User: The target is a zinc-ribbon domain-containing protein from Bacillales: MTQTNDKLTCIKCGFEPEYESAEFCMNCGYELDSNYCTNDHCMSRNNGERIPLPSYACFCDGCGSESTYYLDGFISPSNVDRN

The starting antibody Fv, with heavy (H:) and light (L:) chains each numbered sequentially, is: VH: DVQLQESGPSLVKPSQTLSLTCSVTGDSVESGFWSWIRKFPGNRLEYMGYVDDDGDAFYNPSLKSRISITRDTSKNQYYLDLNSVTTEDTATYYCANLTLTYWGQGTLVTVSA VL: DIVLTQSPATLSVTPGNSVSLSCRASQSVSSFLHWYQQKSHESPRLLIKYVSKSESGIPSRFSGSGSGTDFTLSINSVETEDFGMYFCQQTMTVHSTFGGGTKLEIK

The predicted pose of the binder on its target:
């Protein structure tokens, strides 16, 4: 079972919002959003909801698909010689 | 190579059930998710729903009372049934995989008295 | 439902010029925004997935950008084979929806 954090740190600038209800980063204006598994099969099996991943995850540990943060270029795999 | 092919009637009368078959080659219906999409006159696309790899279906809420998507893994086919059609259901109907990377050629179904 | 609004409805262009097509979502769809091309008498063809990722075999003149609610498909140096309909699609939820389309036509 994947747990989401109560607060979303801004992936663009690293600012930590004071409240979990924040929708936008107060430092840079970027929309605060979860890192999601991109696999539609995973969404279907999760009662139609996208599965949040830890903010550092480039790939889903359940299915191996890319995460939204990885596809958007905010994070990259560490200690890997090719992508 | 995955190929999908729609088949069924091109003309259906109002109040009848529209029934279409999608025949799949190059992949197994049993192991995938399979969709129906339609395109209305005037170029509007509507995602109708899918059947998953357990044989369970998900439907567009606007169609939920009238739509059924089922499969027959022994024939490697899946099906669309749309009940109680009206002239507003006239469209080109496509079968496709879940990610919409493979599409059938489409079949025009006209609903007319 | 998540409504996708595409603009303009029709875009007339001389081959060789560049164009941008807009898709706006009624609520955030994160990165779950995809672009399709449909030429006359053909099935839709996936061009760009997840906002900016080109599908295999798609010419490099097609590119996508945007995030959240505002998305753009750019066609650099339009060719005669590019004329047709362009649709955006969101898959943020299982109730996937399409935009109303933009017709790209020769000027």
């Amino acid at each position: 079972m994947t747990q989401t954090n109560d607060k979303l740190t801004c992936i663009k600038c690293g600012f930590e919002p004071e409240y979990e209800s924040a929708e936008f980063c107060m430092n840079c204006g970027y929309e605060l959003d979860s890192n999601y598994c991109t696999n539609d099969h995973c969404m279907s099996r999760n009662n139609g909801e996208r599965i949040p991943l830890p903010s550092y995850a480039c790939f889903c540990d359940g299915c191996g698909s890319e995460s939204t943060y990885y596809l958007d270029g905010f994070i990259s795999p560490s200690n890997v010689d090719r992508n | 190579d995955v190929q999908l092919q729609e088949s069924g009637p091109s003309l259906v009368k109002p109040s009848q059930t529209l029934s279409l078959t999608c025949s799949v080659t190059g992949d197994s219906v049993e192991s995938g998710f399979w969709s129906w999409i339609r395109k209305f006159p005037g170029n509007r696309l509507e995602y109708m729903g899918y059947v998953d790899d357990d044989g369970d279906a998900f439907y567009n809420p606007s169609l939920k009372s009238r739509i059924s998507i089922t499969r027959d893994t022994s024939k490697n086919q899946y099906y669309l049934d749309l009940n109680s059609v009206t002239t507003e259901d006239t469209a080109t109907y496509y079968c496709a995989n879940l990610t919409l990377t493979y599409w059938g050629q489409g079949t025009l179904v006209t609903v007319s008295a | 439902d998540i409504v996708l609004t595409q603009s303009p409805a029709t875009l007339s262009v001389t081959p060789g010029n560049s164009v941008s097509l807009s898709c706006r979502a009624s609520q955030s769809v994160s990165s779950f925004l995809h672009w399709y091309q449909q030429k006359s008498h053909e099935s839709p063809r996936l061009l760009i997935k997840y906002v900016s990722k080109s599908e295999s075999g798609i010419p490099s003149r097609f590119s996508g950008s945007g995030s959240g609610t505002d998305f753009t498909l750019s066609i650099n140096s339009v060719e005669t084979e590019d004329f047709g309909m362009y649709f955006c699609q969101q898959t943020m939820t299982v109730h996937s929806t399409f935009g109303g389309g933009t017709k790209l036509e020769i000027k």

Advisor: Every structure and outcome here reflects a prediction model's view of the interface rather than a laboratory measurement.

User: With L:Phe32Tyr, is binding to the target tightened or loosened?

Advisor: Loosened sharply, by the look of the prediction. L:Phe32 nestles among the target's Tyr36, Thr38, Arg50 and Thr68, whereas the mutant cannot be placed reliably. The added hydroxyl may not fit that snug site. The starting design remains the reference, the best so far, on which the next mutant is built.

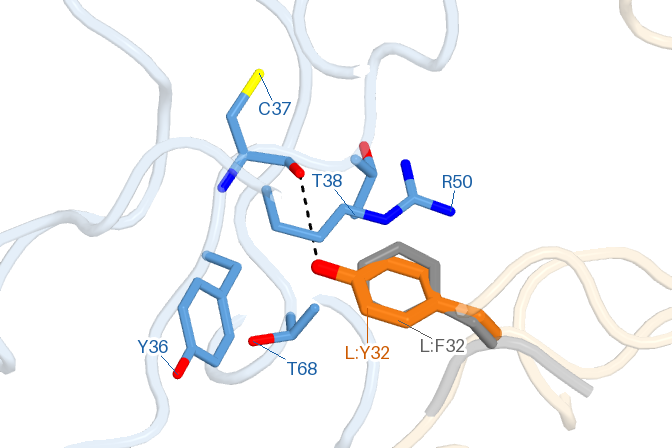
L:Phe32Tyr, old side chain gray and new orange, with target Tyr36, Thr38, Arg50 and Thr68 in blue. Each close-up shows one of several predicted models, with close polar atoms joined by dashes; some don't hold up in repeat predictions, and the text doesn't count them.

User: Does the antibody bind better with H:Phe33Tyr?

Advisor: Yes, predicted binding is better, and this becomes the reference. Phenylalanine touches the target's His41 and Ser44; tyrosine keeps only His41, but H:Tyr50 and H:Asp52 now engage that histidine too. This seems to outweigh losing H:Asp53's salt bridge to target Arg45 and H:Leu98's contact with target Asp40.

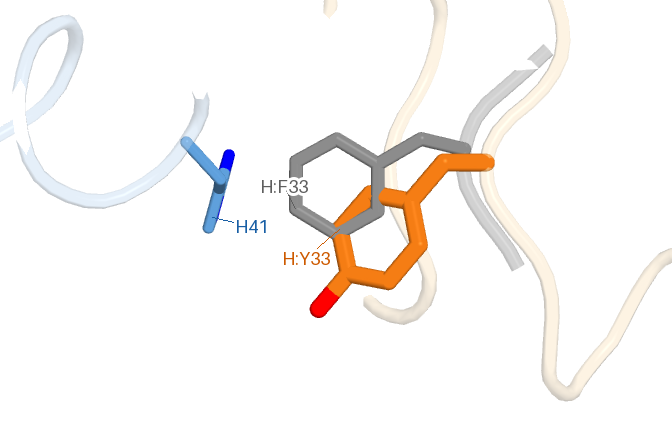
H:Phe33Tyr beside target His41, with the old binder overlaid on the new pose.

User: Should H:Tyr50His be considered a gain-of-binding mutant?

Advisor: No, it is modelled as neutral, so the reference stands. The smaller ring keeps tyrosine's hydrogen bond to target Ser44 but lets go of His41, while target Arg45 trades partners. The Ser44 bond may be the more useful of the two.

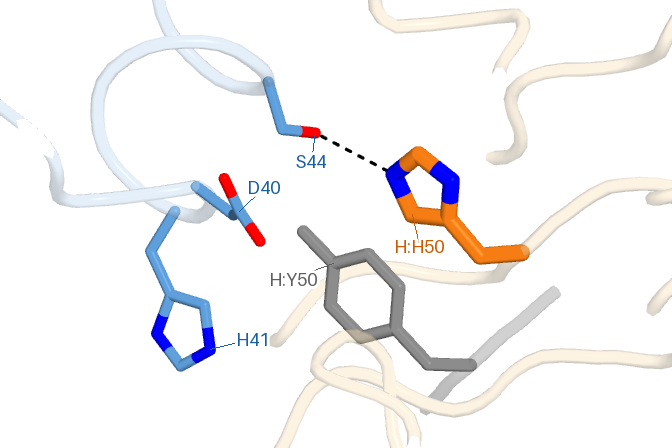
H:Tyr50His with target Asp40, His41 and Ser44.

User: Suppose someone swaps in H:Gly32Asp. Is that an upgrade?

Advisor: Yes, a predicted upgrade, and it carries forward. Glycine has no lasting contact, whereas aspartate's carboxylate hydrogen-bonds to target His41, probably a useful polar anchor. H:Tyr50 and H:Asp52 release His41, but H:Tyr33 picks up target Ser44 and Arg45, and H:Leu98 regains Asp40.

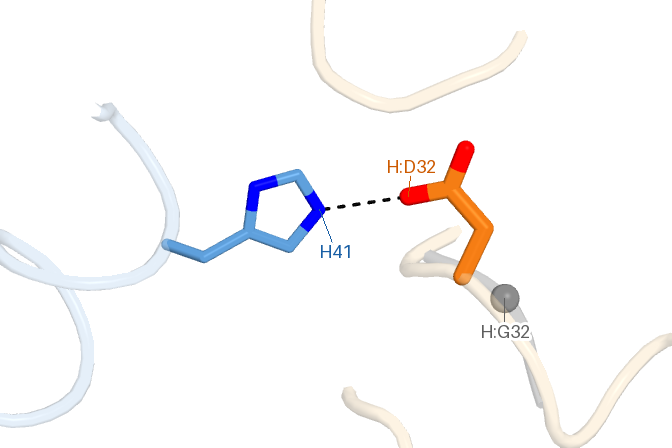
H:Gly32Asp beside target His41, with the old binder overlaid on the new pose.

User: Say whether H:Asp53Glu with L:Thr91Asp raises binding.

Advisor: It doesn't; it lowers computed binding, and both are dropped. In this reference H:Asp53 again forms a salt bridge with target Arg45, as does glutamate. L:Asp91 turns threonine's side-chain hydrogen bond with target Arg50 into a salt bridge, but sits close to target Asp40. Repulsion is plausible, though neither swap is tested alone.

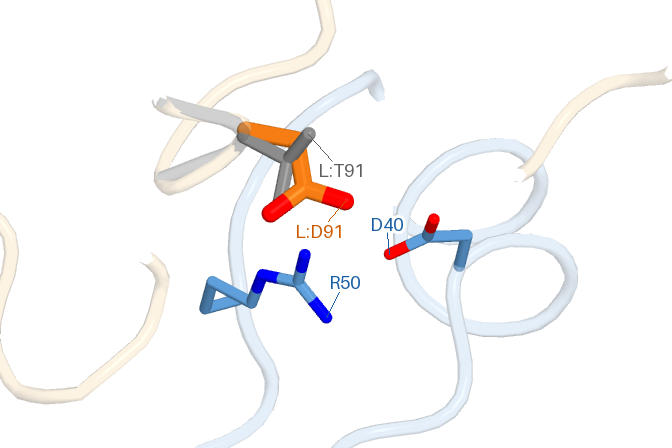
L:Thr91Asp with target Asp40 and Arg50.

User: With L:Lys53Arg and L:Val94His, is binding tightened or loosened?

Advisor: Seemingly neither in the model, so the reference stays. Arginine copies lysine, resting against target Leu71 and bonding to its backbone. L:His94 gives up valine's contact with target Met43, stays against Gly48 and adds a backbone-to-backbone hydrogen bond there, perhaps an even trade.

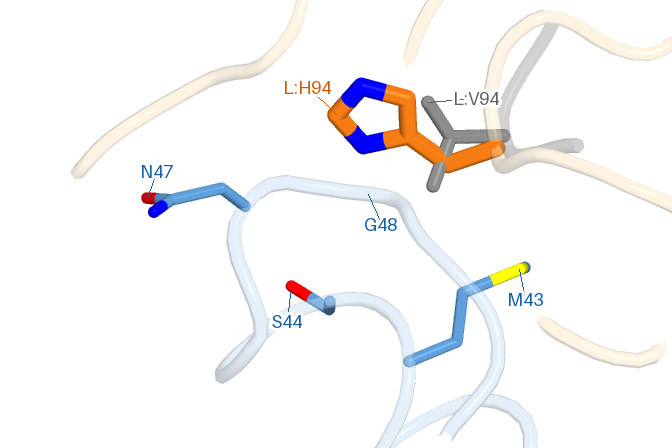
L:Val94His with target Met43, Ser44, Asn47 and Gly48.

User: Does the antibody bind better with L:Ser28Glu and L:Phe32Glu?

Advisor: No, it is predicted to bind far worse, and both are discarded. No trustworthy pose emerges. L:Ser28 hydrogen-bonds to target Glu31 in the reference, so glutamate there could be repelled, while the other swap strips the ring from the target's Tyr36 patch. Either or both could be responsible.

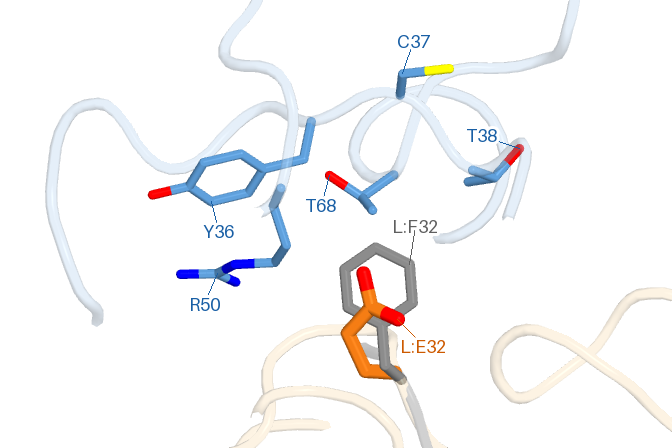
L:Phe32Glu with target Tyr36, Thr38, Arg50 and Thr68.

User: Does L:Ser31Asn count as a gain-of-binding mutant?

Advisor: No, it loses binding in the prediction and is set aside. Like serine, asparagine touches target Thr68 and hydrogen-bonds to Asp72, so its own contacts don't explain the drop. Nearby, L:Ser30 loses its bond to target Asp33 and L:Ser67 meets target Tyr30, suggesting a small local rearrangement.

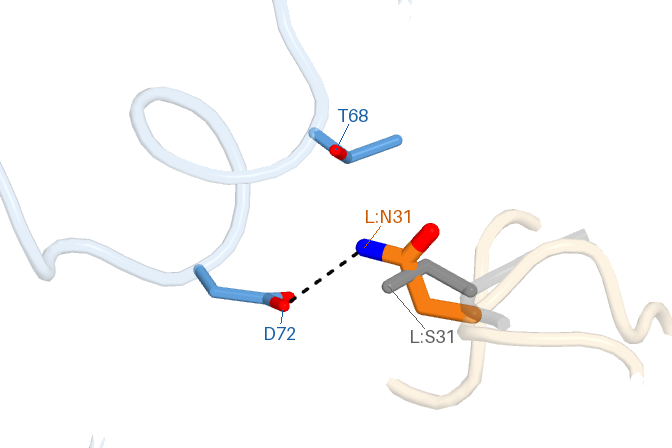
L:Ser31Asn with target Thr68 and Asp72.

User: Would swapping in H:Tyr50Ile be an upgrade?

Advisor: No, a large predicted downgrade, and the reference holds. Tyrosine leans on target Ser44 and hydrogen-bonds to it; isoleucine makes no persistent contact, and H:Asp32 and H:Tyr33 lose hydrogen bonds too. Since histidine is tolerated, this position appears to need a polar ring that reaches Ser44.

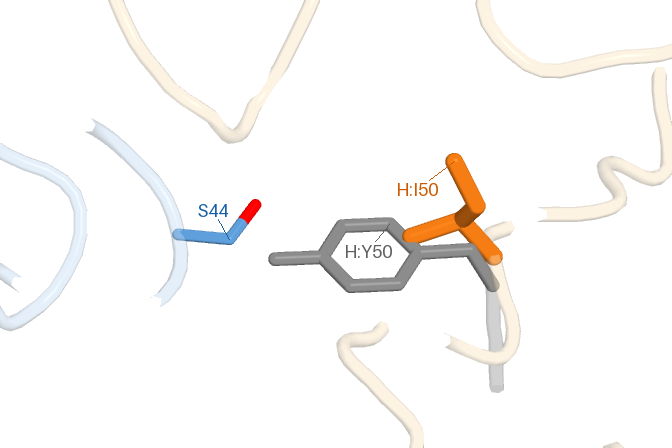
H:Tyr50Ile with target Ser44.

User: Say whether L:Ser31Thr with L:Tyr50Ile raises binding.

Advisor: It doesn't; modelled binding is flat, and neither is kept. Threonine only grazes serine's partners, target Thr68 and Asp72. Isoleucine loses tyrosine's bond to the target's Thr38 backbone but still covers Thr38 and Leu71, so nonpolar contact may suffice there. L:Ser30's bond to target Asp33 also goes, while L:Val94 gains one to target Gly48.

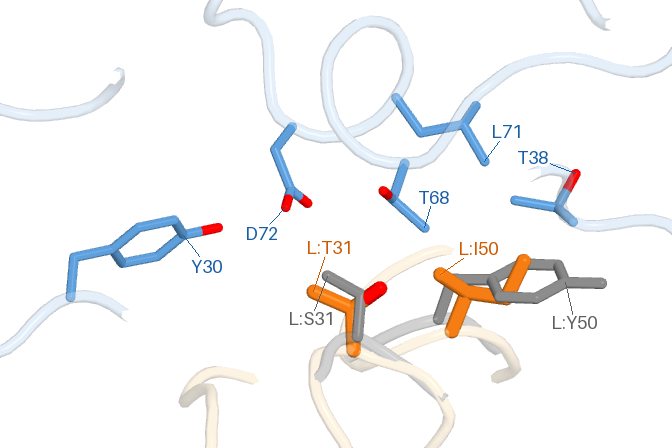
L:Tyr50Ile and L:Ser31Thr with target Thr38, Thr68, Leu71 and Asp72.

User: Do L:Met92Glu and L:Thr93Phe tighten or loosen binding?

Advisor: They loosen it greatly, going by the prediction, and are rejected. Methionine lies against target Tyr36 and Arg50; glutamate leaves Tyr36 and merely brushes Met43 and Arg50. Phenylalanine, like the threonine it replaces, hardly reaches the target, and the pose shifts. Lost methionine packing is a likely cause, but the added bulk could also matter.

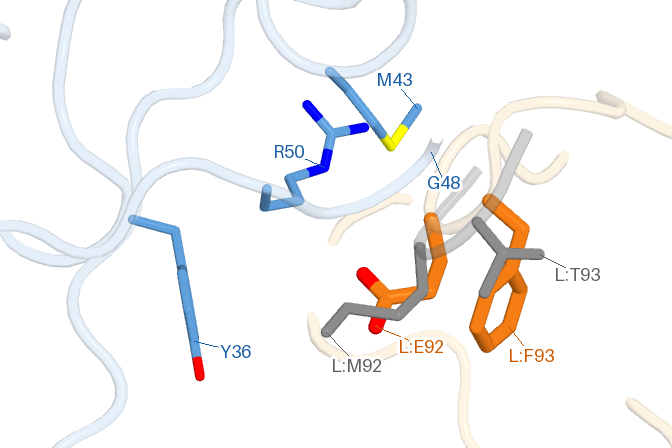
L:Met92Glu and L:Thr93Phe with target Tyr36, Met43, Gly48 and Arg50.

User: Is binding better with H:Leu98Phe?

Advisor: No, it is expected to be about the same, so leucine stays. Both side chains rest against target Asp40 and His41, and the aromatic ring finds no new partner.

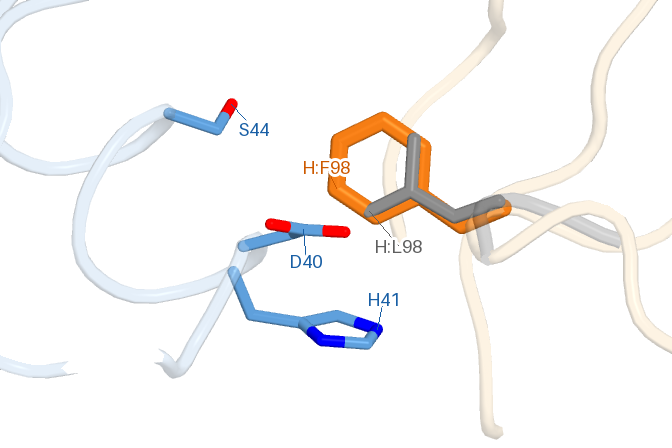
H:Leu98Phe with target Asp40, His41 and Ser44.

User: Should L:Ser31Gly be considered a gain-of-binding mutant?

Advisor: No, computed binding is neutral, and the reference is unchanged. Removing the side chain gives up contact with target Thr68 and the hydrogen bond to Asp72, which suggests serine contributes little there.

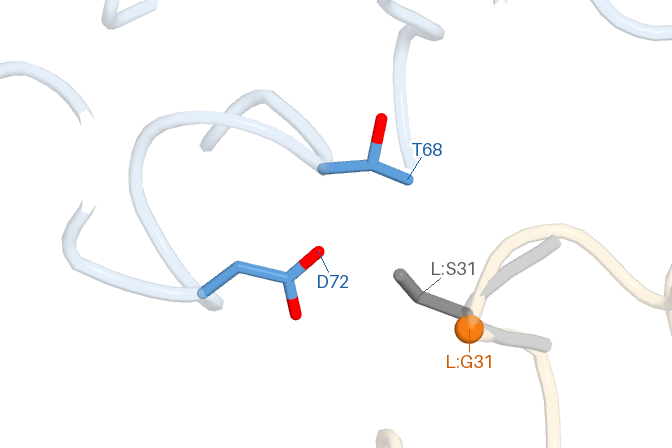
L:Ser31Gly with target Thr68 and Asp72.

User: Suppose someone swaps in L:Ser31Lys and L:Val94His. Is that an upgrade?

Advisor: Yes, a predicted upgrade, and both enter the reference. Lysine keeps the contact with target Thr68, lies along Asp72 and replaces serine's hydrogen bond with a salt bridge. Histidine again trades target Met43 for a backbone bond with Gly48, and H:Thr99 meets target Asp40. The earlier neutral pair containing L:His94 points toward the lysine's charge, but neither swap is isolated.

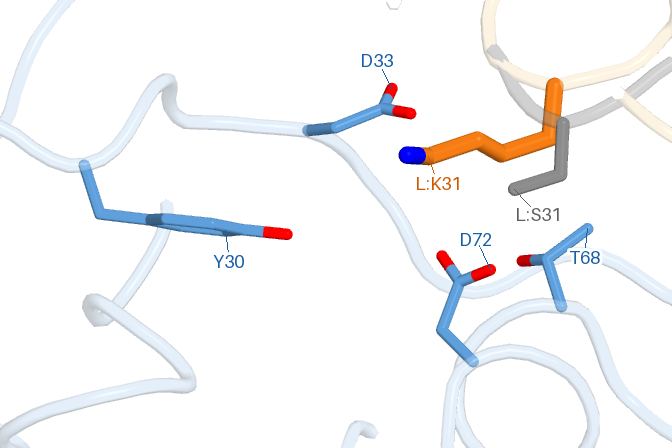
L:Ser31Lys with target Tyr30, Asp33, Thr68 and Asp72.

User: Say whether L:Ser30Leu raises binding.

Advisor: It doesn't; predicted binding falls, so serine stays. Leucine still touches target Tyr36 but cannot hydrogen-bond to Asp33, and both L:Lys31 and L:Met92 lose packing. An earlier mutant loses that bond without a net cost, so leucine's bulk disturbing its neighbours may matter as well.

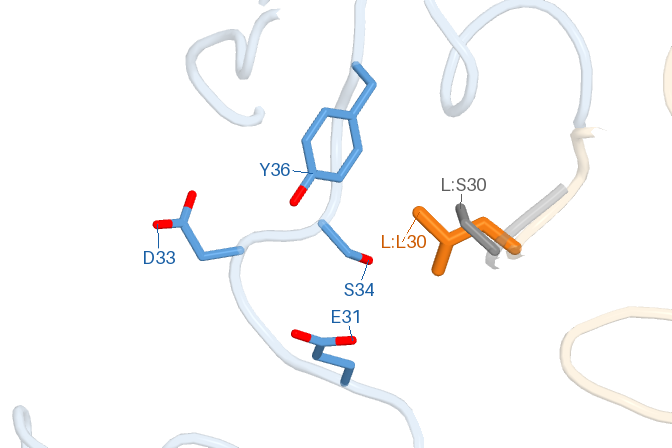
L:Ser30Leu with target Glu31, Asp33, Ser34 and Tyr36.

User: With H:Thr99Asp and L:Thr91Gly, is binding tightened or loosened?

Advisor: Seemingly neither, as modelled, and the pair is not kept. H:Thr99 sits against target Asp40, which the like-charged aspartate only skims. L:Gly91 loses threonine's side-chain bond to target Arg50 but retains the backbone one, which may be enough.

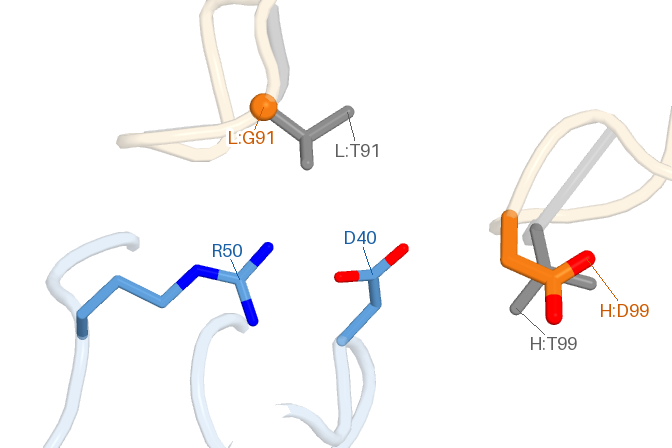
L:Thr91Gly and H:Thr99Asp with target Asp40 and Arg50.

User: Which design is best overall?

Advisor: The one carrying H:Gly32Asp, H:Phe33Tyr, L:Ser31Lys and L:Val94His: VH: DVQLQESGPSLVKPSQTLSLTCSVTGDSVESDYWSWIRKFPGNRLEYMGYVDDDGDAFYNPSLKSRISITRDTSKNQYYLDLNSVTTEDTATYYCANLTLTYWGQGTLVTVSA VL: DIVLTQSPATLSVTPGNSVSLSCRASQSVSKFLHWYQQKSHESPRLLIKYVSKSESGIPSRFSGSGSGTDFTLSINSVETEDFGMYFCQQTMTHHSTFGGGTKLEIK

It is predicted to bind far better than the start, with moderate confidence in the interface.

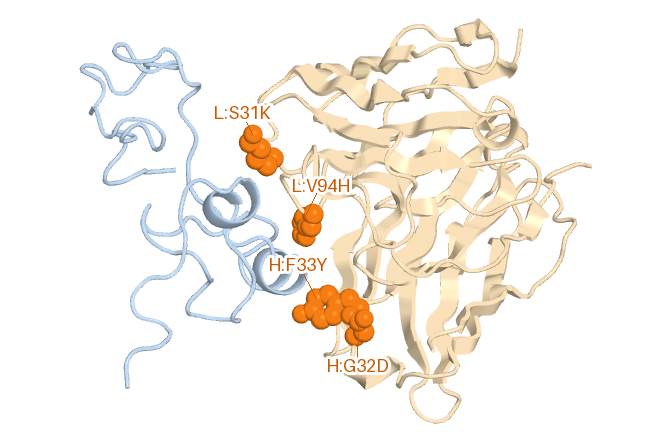
The final complex, target pale blue and binder pale orange, with changed side chains as orange spheres.

User: What does this target want from a binder?

Advisor: On the light chain, the predictions favor nonpolar packing around the target's Tyr36 and Arg50, supplied by L:Phe32 and probably L:Met92, with small, polar L:Ser30 facing Asp33. They also favor L:Lys31 against target Asp72, together with L:His94 at Gly48. L:Tyr50 and L:Lys53 cover target Leu71 and appear more tolerant of change.

On the heavy chain, they favor hydrogen-bonding side chains around the target's His41 and Ser44: H:Asp32, H:Tyr33 and a polar ring such as H:Tyr50. Either leucine or phenylalanine serves at H:98.

They disfavor even an added hydroxyl on L:Phe32, isoleucine at H:50, leucine at L:30 and asparagine at L:31. Every mutant adding an acid to the light chain also fares worse, although those swaps all come in pairs. Negative charge therefore seems useful beside target His41, but risky on the light-chain face, near the target's Glu31, Asp33 and Asp40.